# Reworking a nanobody against primosomal replication protein N, one mutation at a time

The target is primosomal replication protein N from Pseudomonadota, a small protein that helps restart stalled DNA replication. The sequence used here may be only one domain of it.

Target sequence: MSRRTLGTNLLVIDGEVVQIETLRYTPAGIPLLSFVLRHLSEQVEAGMQRRVECDVNAMVMGPLAEKSQSIKVGEFVKASGFLAKRSLKSTQLVMHINTLDAI

The binder is a nanobody of 120 residues, and this is the starting design.

Starting binder sequence: QVQLVETGGGLVQAGGSLRLSCAASGNTDFLLMMGWFRQAPGKQRELVAAIYINGQIDYADSVKGRFTISRDNTKGSVYLQMNSLKPEDTAVYYCAAILWDDSGELAEYWGRGTQVTVSS

Predicted structure:
């Protein structure tokens, strides 16, 4: 137990689904969905507008994965969740989805 | 490596209650899900309740409203409060955990199970 075992880790982002894997199940039968969101926006940095483009790796398990399996490449979605490493050795981040809505 | 140990099973009359506990030891830093499965004789193992790292909770339809899964964040233990038990709930109950291993692949760990027997 650490002195700060809970921290703020919240990402809200929208984007286009540019890649989505077929819904799959773990050996225990738990549904899992992985996809990639391409985000485009204009942000203000140091008083100037800047175009931002990035791809976010996302995943979700459980009932939300099943509910989301009908999402198609090309659809725009708004997602909320948190960021975490895929493994101890990985420098890649994955967004763990809390909510996912078509827009 | 993760080890899971279930406790709290036993014999109970229909309408009664039991609380199952699952203690996890080992490296759970990349935990994705913990949950309870059950298997009755001659039947396939089925999900009873799961709690996911994003806070989602899922229950089998047959236990909704009667069973409650919870997690103690300080201990990393998972509990299943089972109320209004029926003979149909008789099964071996297994704790399971899913996490990313050191290589970034899904790993599943299972406890040895605890027997729950509900008499009429």
């Amino acid at each position: 137990m650490s002195r700060r075992t809970l921290g703020t880790n919240l990402l809200v982002i929208d984007g286009e689904v540019v890649q989505i894997e077929t819904l799959r199940y773990t050996p225990a039968g738990i549904p899992l969905l992985s996809f990639v969101l391409r985000h485009l926006s204009e942000q203000v940095e140091a008083g100037m507008q800047r175009r931002v483009e990035c791809d976010v790796n996302a995943m979700v398990m459980g009932p939300l994965a099943e509910k989301s399996q009908s999402i198609k490449v090309g659809e725009f979605v708004k997602a909320s969740g948190f960021l975490a490493k895929r493994s101890l050795k990985s420098t890649q981040l994955v967004m763990h989805i809390n909510t996912l809505d078509a827009i | 490596q993760v080890q899971l140990v279930e406790t709290g099973g036993g014999l109970v009359q229909a309408g009664g209650s039991l609380r199952l506990s699952c203690a996890a030891s080992g490296n759970t830093d990349f935990l994705l899900m913990m949950g309870w499965f059950r298997q009755a004789p001659g039947k396939q193992r089925e999900l009873v309740a799961a709690i996911y790292i994003n806070g989602q909770i899922d229950y089998a339809d047959s236990v909704k409203g009667r069973f409650t899964i919870s997690r103690d964040n300080t201990k990393g233990s998972v509990y299943l409060q089972m109320n209004s038990l029926k003979p149909e709930d008789t099964a071996v109950y297994y704790c399971a955990a899913i996490l990313w291993d050191d290589s970034g692949e899904l790993a599943e760990y299972w406890g040895r199970g605890t027997q729950v027997t509900v008499s009429s």

Both chains are numbered sequentially from their first residue, so the binder's numbers don't follow an antibody scheme.

Here is how the starting design sits. In CDR1, the binder's F30 lies over the target's K85, R86, S87 and L88, while L32 and M33 reach M61 and I30. CDR2 runs along M61, G62, P63 and L64 and extends to F82, I97 and N98. CDR3 covers T26, P27, A28 and M59, and also meets R86. The surface is therefore mostly greasy, with exposed backbone to hydrogen-bond and positive charge at R24, K85 and R86.

Everything below, structures and binding effects alike, is computed; it may be plausible, but nobody has measured it.

Each step changes the best design so far, which I'll call the template. A mutation is carried forward only if it is predicted to improve on that template.

## 1. Y52W

Y52 is in CDR2, where its ring rests against the target's I30, M61, G62 and P63. The mutation swaps one aromatic side chain for a larger one.

Here's my read on Y52W: probably a large loss in affinity. The template stays as it was.

No reliable placement emerges for W52, so its new contacts can't be described. The likely problem is size: tryptophan is bulkier than tyrosine, and this spot is already occupied by a ring touching four target residues.

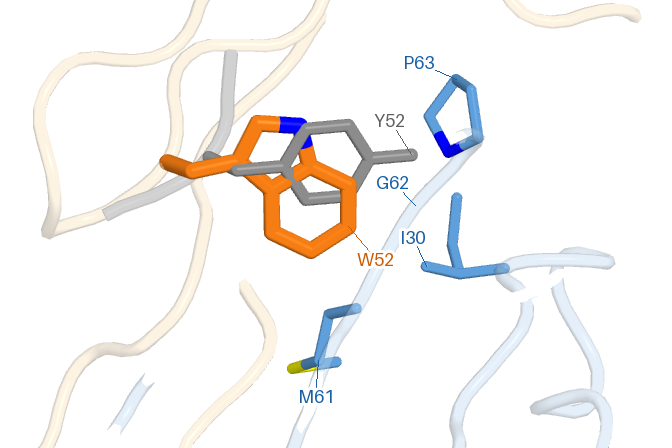
Close-up of Y52W with the old side chain in gray, the new one in orange and the target's I30, M61, G62 and P63 in blue. These views use one predicted model apiece and draw its polar contacts as dashes; only those that persist from model to model count as bonds in the text.

## 2. N54R

N54, also in CDR2, uses its side chain to hydrogen-bond to the backbone of the target's I97, and it touches N98. The mutation puts a long, positively charged side chain there.

Next to the template, the N54R variant is predicted to bind the target much worse, so N54 stays.

The modelled position of R54 is too uncertain to interpret. My inference is that a short side chain suits this spot, and that arginine brings both extra length and a charge with no evident partner.

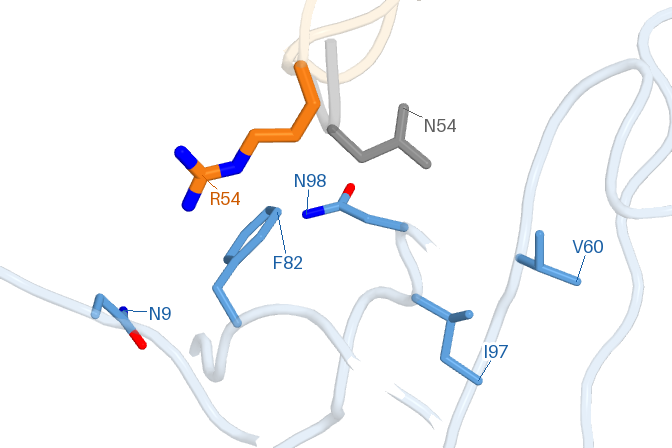
Close-up of N54R with the target's N9, V60, F82, I97 and N98.

## 3. G104R

G104 is in CDR3. It has no side chain to offer, but its backbone hydrogen-bonds to the target's R86. The mutation adds a large, positive side chain at that point.

The model suggests that G104R leaves affinity for the target lower than before. The template keeps its glycine.

The interface isn't predicted clearly enough to say whether the backbone bond survives. A plausible reason for the loss is charge, since the new arginine would sit near the target's own arginine.

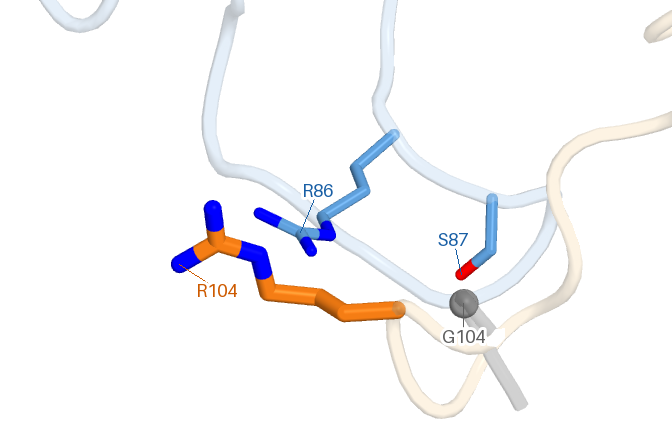
Close-up of G104R, with the variant laid onto the earlier design's pose, beside the target's R86 and S87.

## 4. E108K

E108, in CDR3, is busy. Its side chain hydrogen-bonds to the target's T26 and to the backbone of A28, and it also lies against P27 and A28. The mutation reverses its charge.

Note on E108K: binding is predicted to go down, and by a lot. E108 remains in the template.

K108 has no dependable modelled position. Lysine lacks the carboxylate that makes the original hydrogen bonds, which is probably why it is a poor replacement.

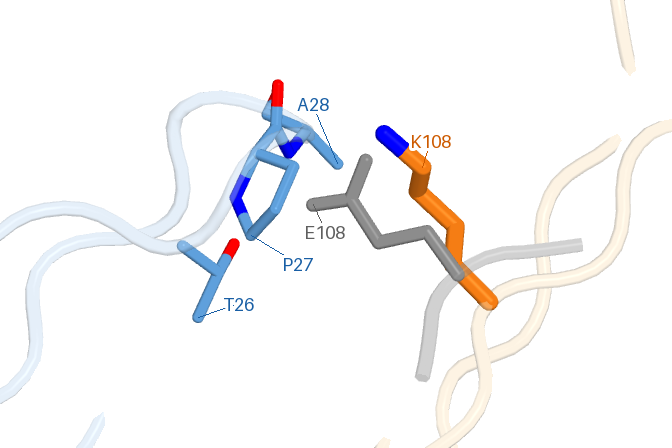
Close-up of E108K with the target's T26, P27 and A28.

## 5. L106D

L106, in CDR3, only grazes the target's R24, T26 and L32. The mutation trades a greasy side chain for a negatively charged one.

Here's my read on L106D: probably no real difference in affinity. With no predicted gain, the template keeps L106.

The contacts do change. D106 forms a salt bridge with the target's R24, and the backbone of the binder's D102 picks up a hydrogen bond to S87. One reading is that the new charge pairing roughly offsets the loss of a greasy side chain.

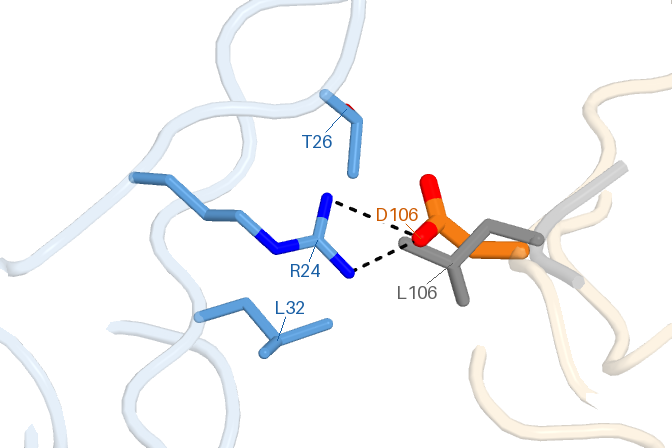
Close-up of L106D with the target's R24, T26 and L32.

## 6. D58W

D58 sits in CDR2 against the target's P63, its only contact. The mutation replaces a small acid with the largest natural side chain.

Next to the template, the D58W variant is expected to bind the target much worse. D58 is retained.

Where W58 would settle is unclear. A proline surface can welcome an aromatic ring, so the loss more likely reflects bulk than a dislike of ring chemistry.

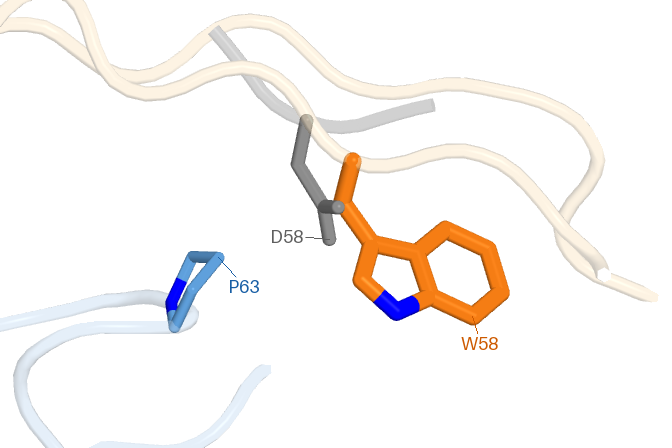
Close-up of D58W with the target's P63.

## 7. Q56L

Q56, in CDR2, uses its side chain to hydrogen-bond to the backbone of the target's M61 and L64, and it also touches L64. The mutation keeps a similar size but removes the polar group.

The model suggests that Q56L leaves affinity for the target far lower than before, so the template doesn't change.

L56 can't be placed with confidence. The simplest inference is that leucine's side chain cannot hydrogen-bond, leaving the target's backbone without its polar partner.

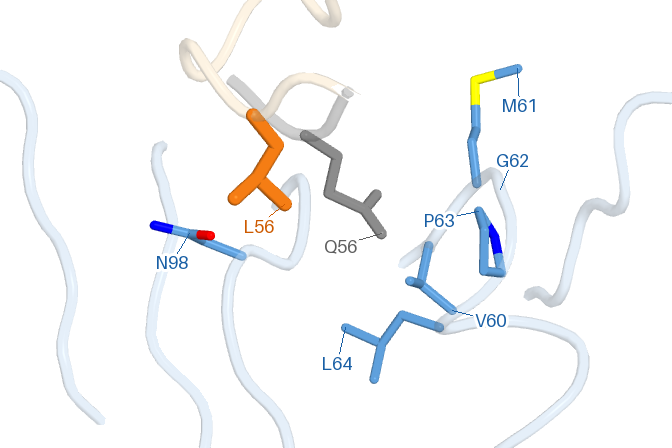
Close-up of Q56L with the target's V60, M61, G62, P63, L64 and N98.

## 8. N54F

This step returns to N54, which still hydrogen-bonds to the backbone of the target's I97 and touches N98. This time the replacement is a large, greasy ring.

Note on N54F: binding is predicted to go down sharply. The template holds on to N54.

F54 gets no well-defined position. Since phenylalanine is uncharged, charge alone can't account for the trouble at this position; size is the likelier common factor with N54R.

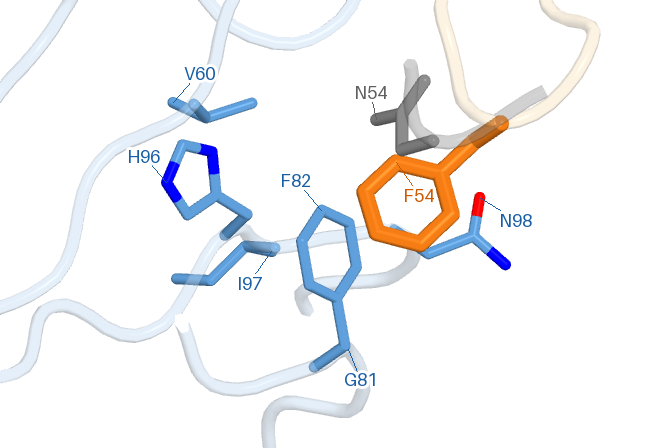
Close-up of N54F with the target's V60, G81, F82, H96, I97 and N98.

## 9. F30E

F30, in CDR1, spreads over the target's K85, R86, S87 and L88. The mutation exchanges its ring for a negatively charged side chain, facing a patch that contains two positive residues.

Here's my read on F30E: probably a large loss in affinity. F30 stays in the template.

E30's contacts can't be read from the model. On charge alone, glutamate looks reasonable here, so the result hints that the broad greasy surface of the ring matters more.

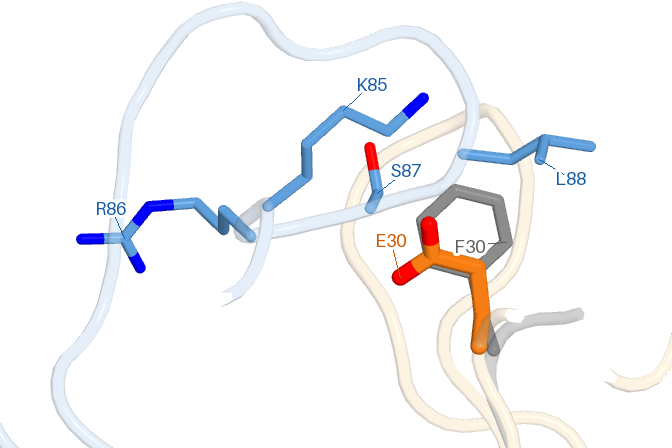
Close-up of F30E with the target's K85, R86, S87 and L88.

## 10. N54V

Here is N54 once more, with the same hydrogen bond to the backbone of the target's I97 and the same contact with N98. The mutation introduces a compact, greasy side chain.

Next to the template, the N54V variant is predicted to bind the target better. It becomes the new template, and V54 is carried forward.

V54 now nestles against the target's F82, H96, I97 and N98. Nearby, the side chain of the binder's Q56 drops its bonds to the backbone of M61 and L64 and bonds to the backbone of N98 instead. Valine probably helps by adding greasy contact without much bulk.

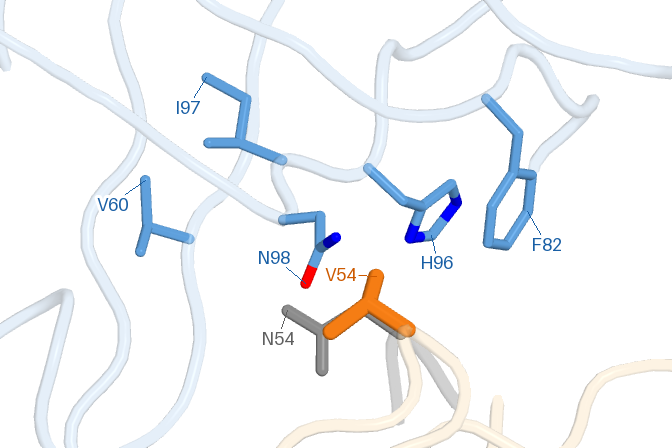
Close-up of N54V with the target's V60, F82, H96, I97 and N98.

## 11. L106V

In the new template, L106 lightly touches the target's R24 and L32. The mutation trims it to a slightly smaller greasy side chain.

The model suggests that L106V leaves affinity for the target about where it was. L106 is kept.

V106 makes similarly slight contact with R24, T26 and L32. With so little contact before or after, a small change in size probably has little to act on.

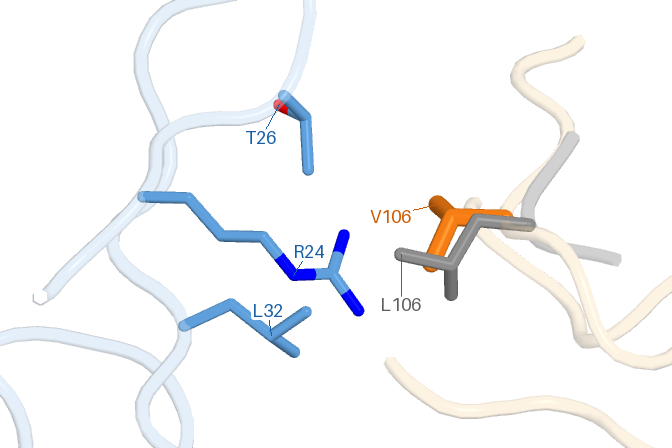
Close-up of L106V with the target's R24, T26 and L32.

## 12. D58R

D58 still rests on the target's P63. The mutation turns this short acid into a long, positively charged side chain.

Note on D58R: binding is predicted to go down by a wide margin. The template retains D58.

R58 has no clear modelled position. As with D58W, the newcomer is much larger than aspartate, so limited room beside P63 is a reasonable inference for both.

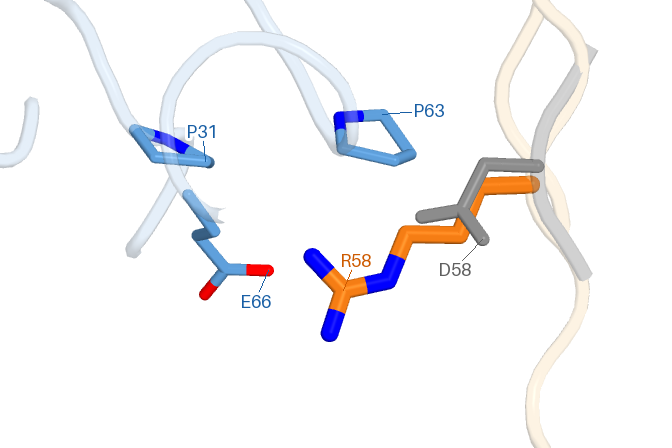
Close-up of D58R with the target's P31, P63 and E66.

## 13. V54Y

V54, brought in at step 10, touches the target's F82, H96, I97 and N98. The mutation replaces it with a large aromatic side chain bearing a hydroxyl.

Here's my read on V54Y: probably a large loss in affinity. V54 stays.

The model gives no firm position for Y54. Arginine, phenylalanine and tyrosine all fare badly here despite their different chemistry, which again points to size.

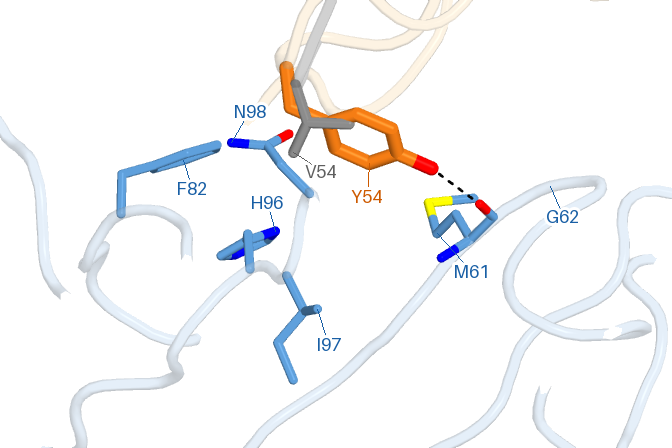
Close-up of V54Y with the target's M61, G62, F82, H96, I97 and N98.

## 14. L32V

L32, in CDR1, sits against the target's M59 and M61. The mutation shortens this greasy side chain a little.

Next to the template, the L32V variant is predicted to bind the target much worse. The template keeps leucine.

V32's contacts are not resolved. Valine is just as greasy in character but smaller, so it may fill the space beside the two methionines less well, though the size of the drop is surprising.

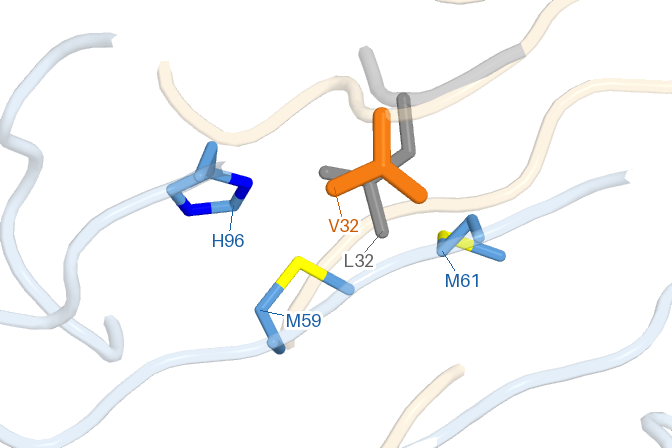
Close-up of L32V with the target's M59, M61 and H96.

## 15. L106R

L106 lightly touches the target's R24 and L32. The mutation gives it a positive charge and more length.

The model suggests that L106R leaves affinity for the target far lower than before, so L106 remains.

R106 has no trustworthy placement. Like charges repel, and the target's R24 is close by; that fits with aspartate and valine being tolerated at the same position.

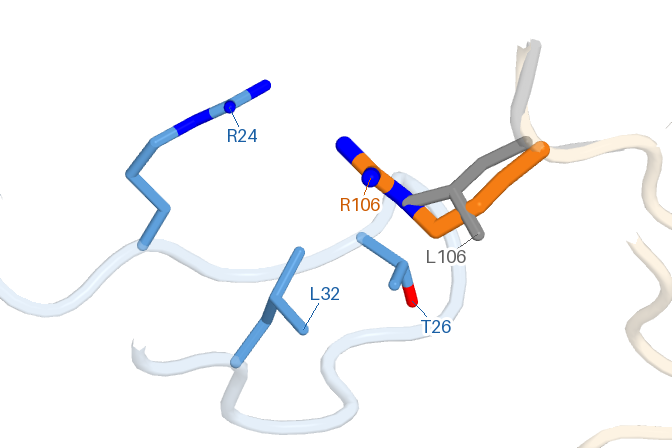
Close-up of L106R with the target's R24, T26 and L32.

## 16. D102Q

D102, in CDR3, sits at the edge of the interface and only just meets the target's S87. The mutation removes its negative charge.

Note on D102Q: binding is predicted to stay put. The template is unchanged.

Q102 has the same faint contact with S87. A side chain this marginal probably contributes little either way.

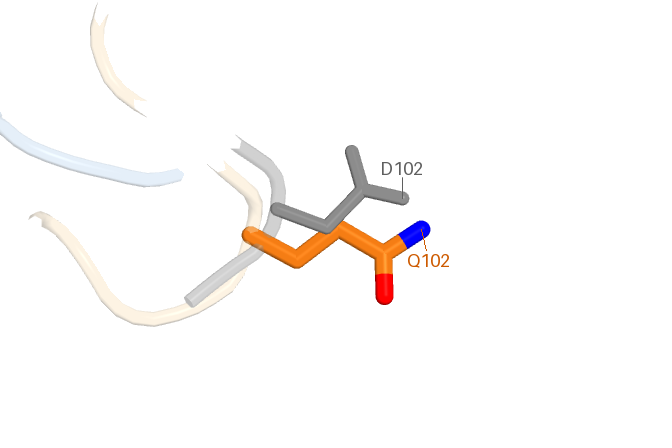
Close-up of D102Q, where no target residue is close enough to be drawn.

## 17. E108F

E108 still hydrogen-bonds through its side chain to the target's T26 and to the backbone of A28, while lying against P27 and A28. The mutation substitutes a greasy ring.

Here's my read on E108F: probably a large loss in affinity. E108 is kept.

F108 can't be positioned reliably. Like lysine at step 4, phenylalanine lacks the carboxylate, and losing those hydrogen bonds is the likeliest shared cause.

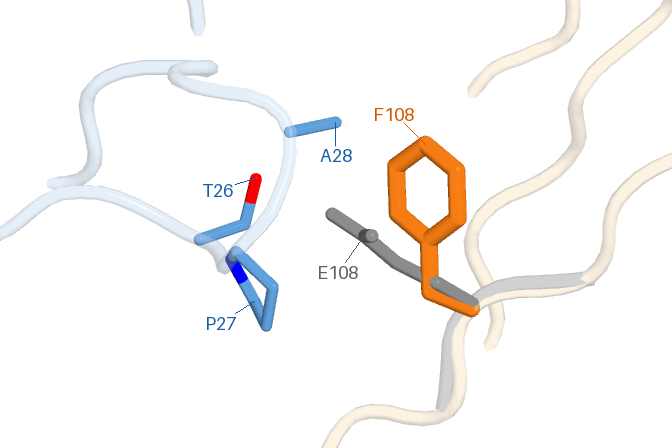
Close-up of E108F with the target's T26, P27 and A28.

## 18. W100F

W100, in CDR3, lies against the target's M59 and R86. The mutation keeps an aromatic ring but makes it smaller.

Next to the template, the W100F variant is predicted to bind the target better, so F100 is carried forward.

F100 touches the same two residues, M59 and R86. The contacts therefore don't explain the gain; a smaller ring may simply fit more comfortably.

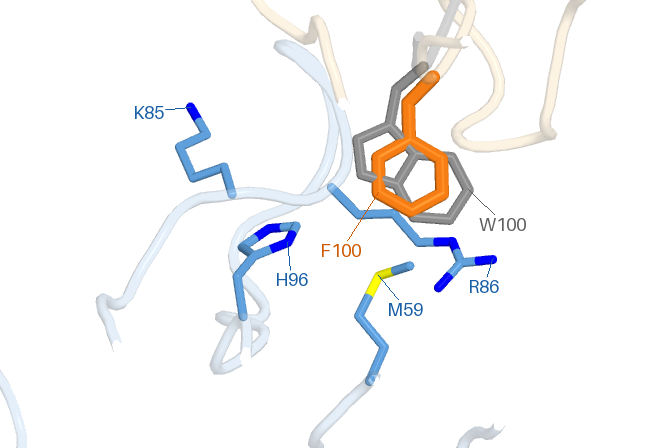
Close-up of W100F with the target's M59, K85, R86 and H96.

## The resulting design

The best design overall carries N54V+W100F. It is predicted to bind much better than the starting design, with moderate confidence in the modelled interface.

Final binder sequence: QVQLVETGGGLVQAGGSLRLSCAASGNTDFLLMMGWFRQAPGKQRELVAAIYIVGQIDYADSVKGRFTISRDNTKGSVYLQMNSLKPEDTAVYYCAAILFDDSGELAEYWGRGTQVTVSS

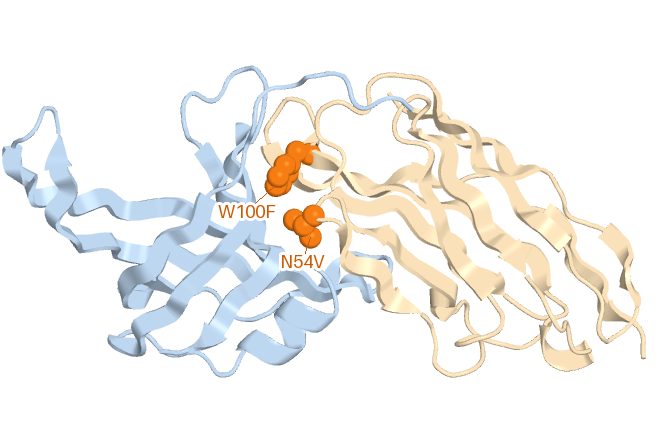
The whole final complex, with the target in pale blue, the binder in pale orange and the side chains that differ from the start as orange spheres.

## What this target wants from a binder

The predictions favor a greasy core with a few well-placed polar contacts. F30 should stay a broad aromatic over K85 to L88, since a negative charge alone doesn't replace it. L32 does best at its full length beside the methionines, and Y52 is better left as tyrosine than enlarged. At position 54, a small greasy side chain is favored against F82, H96, I97 and N98, while large ones are disfavored whether charged or not. At position 100, phenylalanine is preferred to tryptophan, for reasons the contacts leave open.

Two polar positions deserve protection. Q56 appears to need its hydrogen-bonding side chain, even though its partners shift, and E108 appears to need its carboxylate near T26 and A28. D58 is best kept small beside P63, and G104 is best left as glycine, though only arginine has been tried there.

Positions 102 and 106 are more forgiving, but avoid positive charge at 106, close to the target's R24. M33 and I98 also touch the greasy core; neither has been varied, so their importance is still a guess.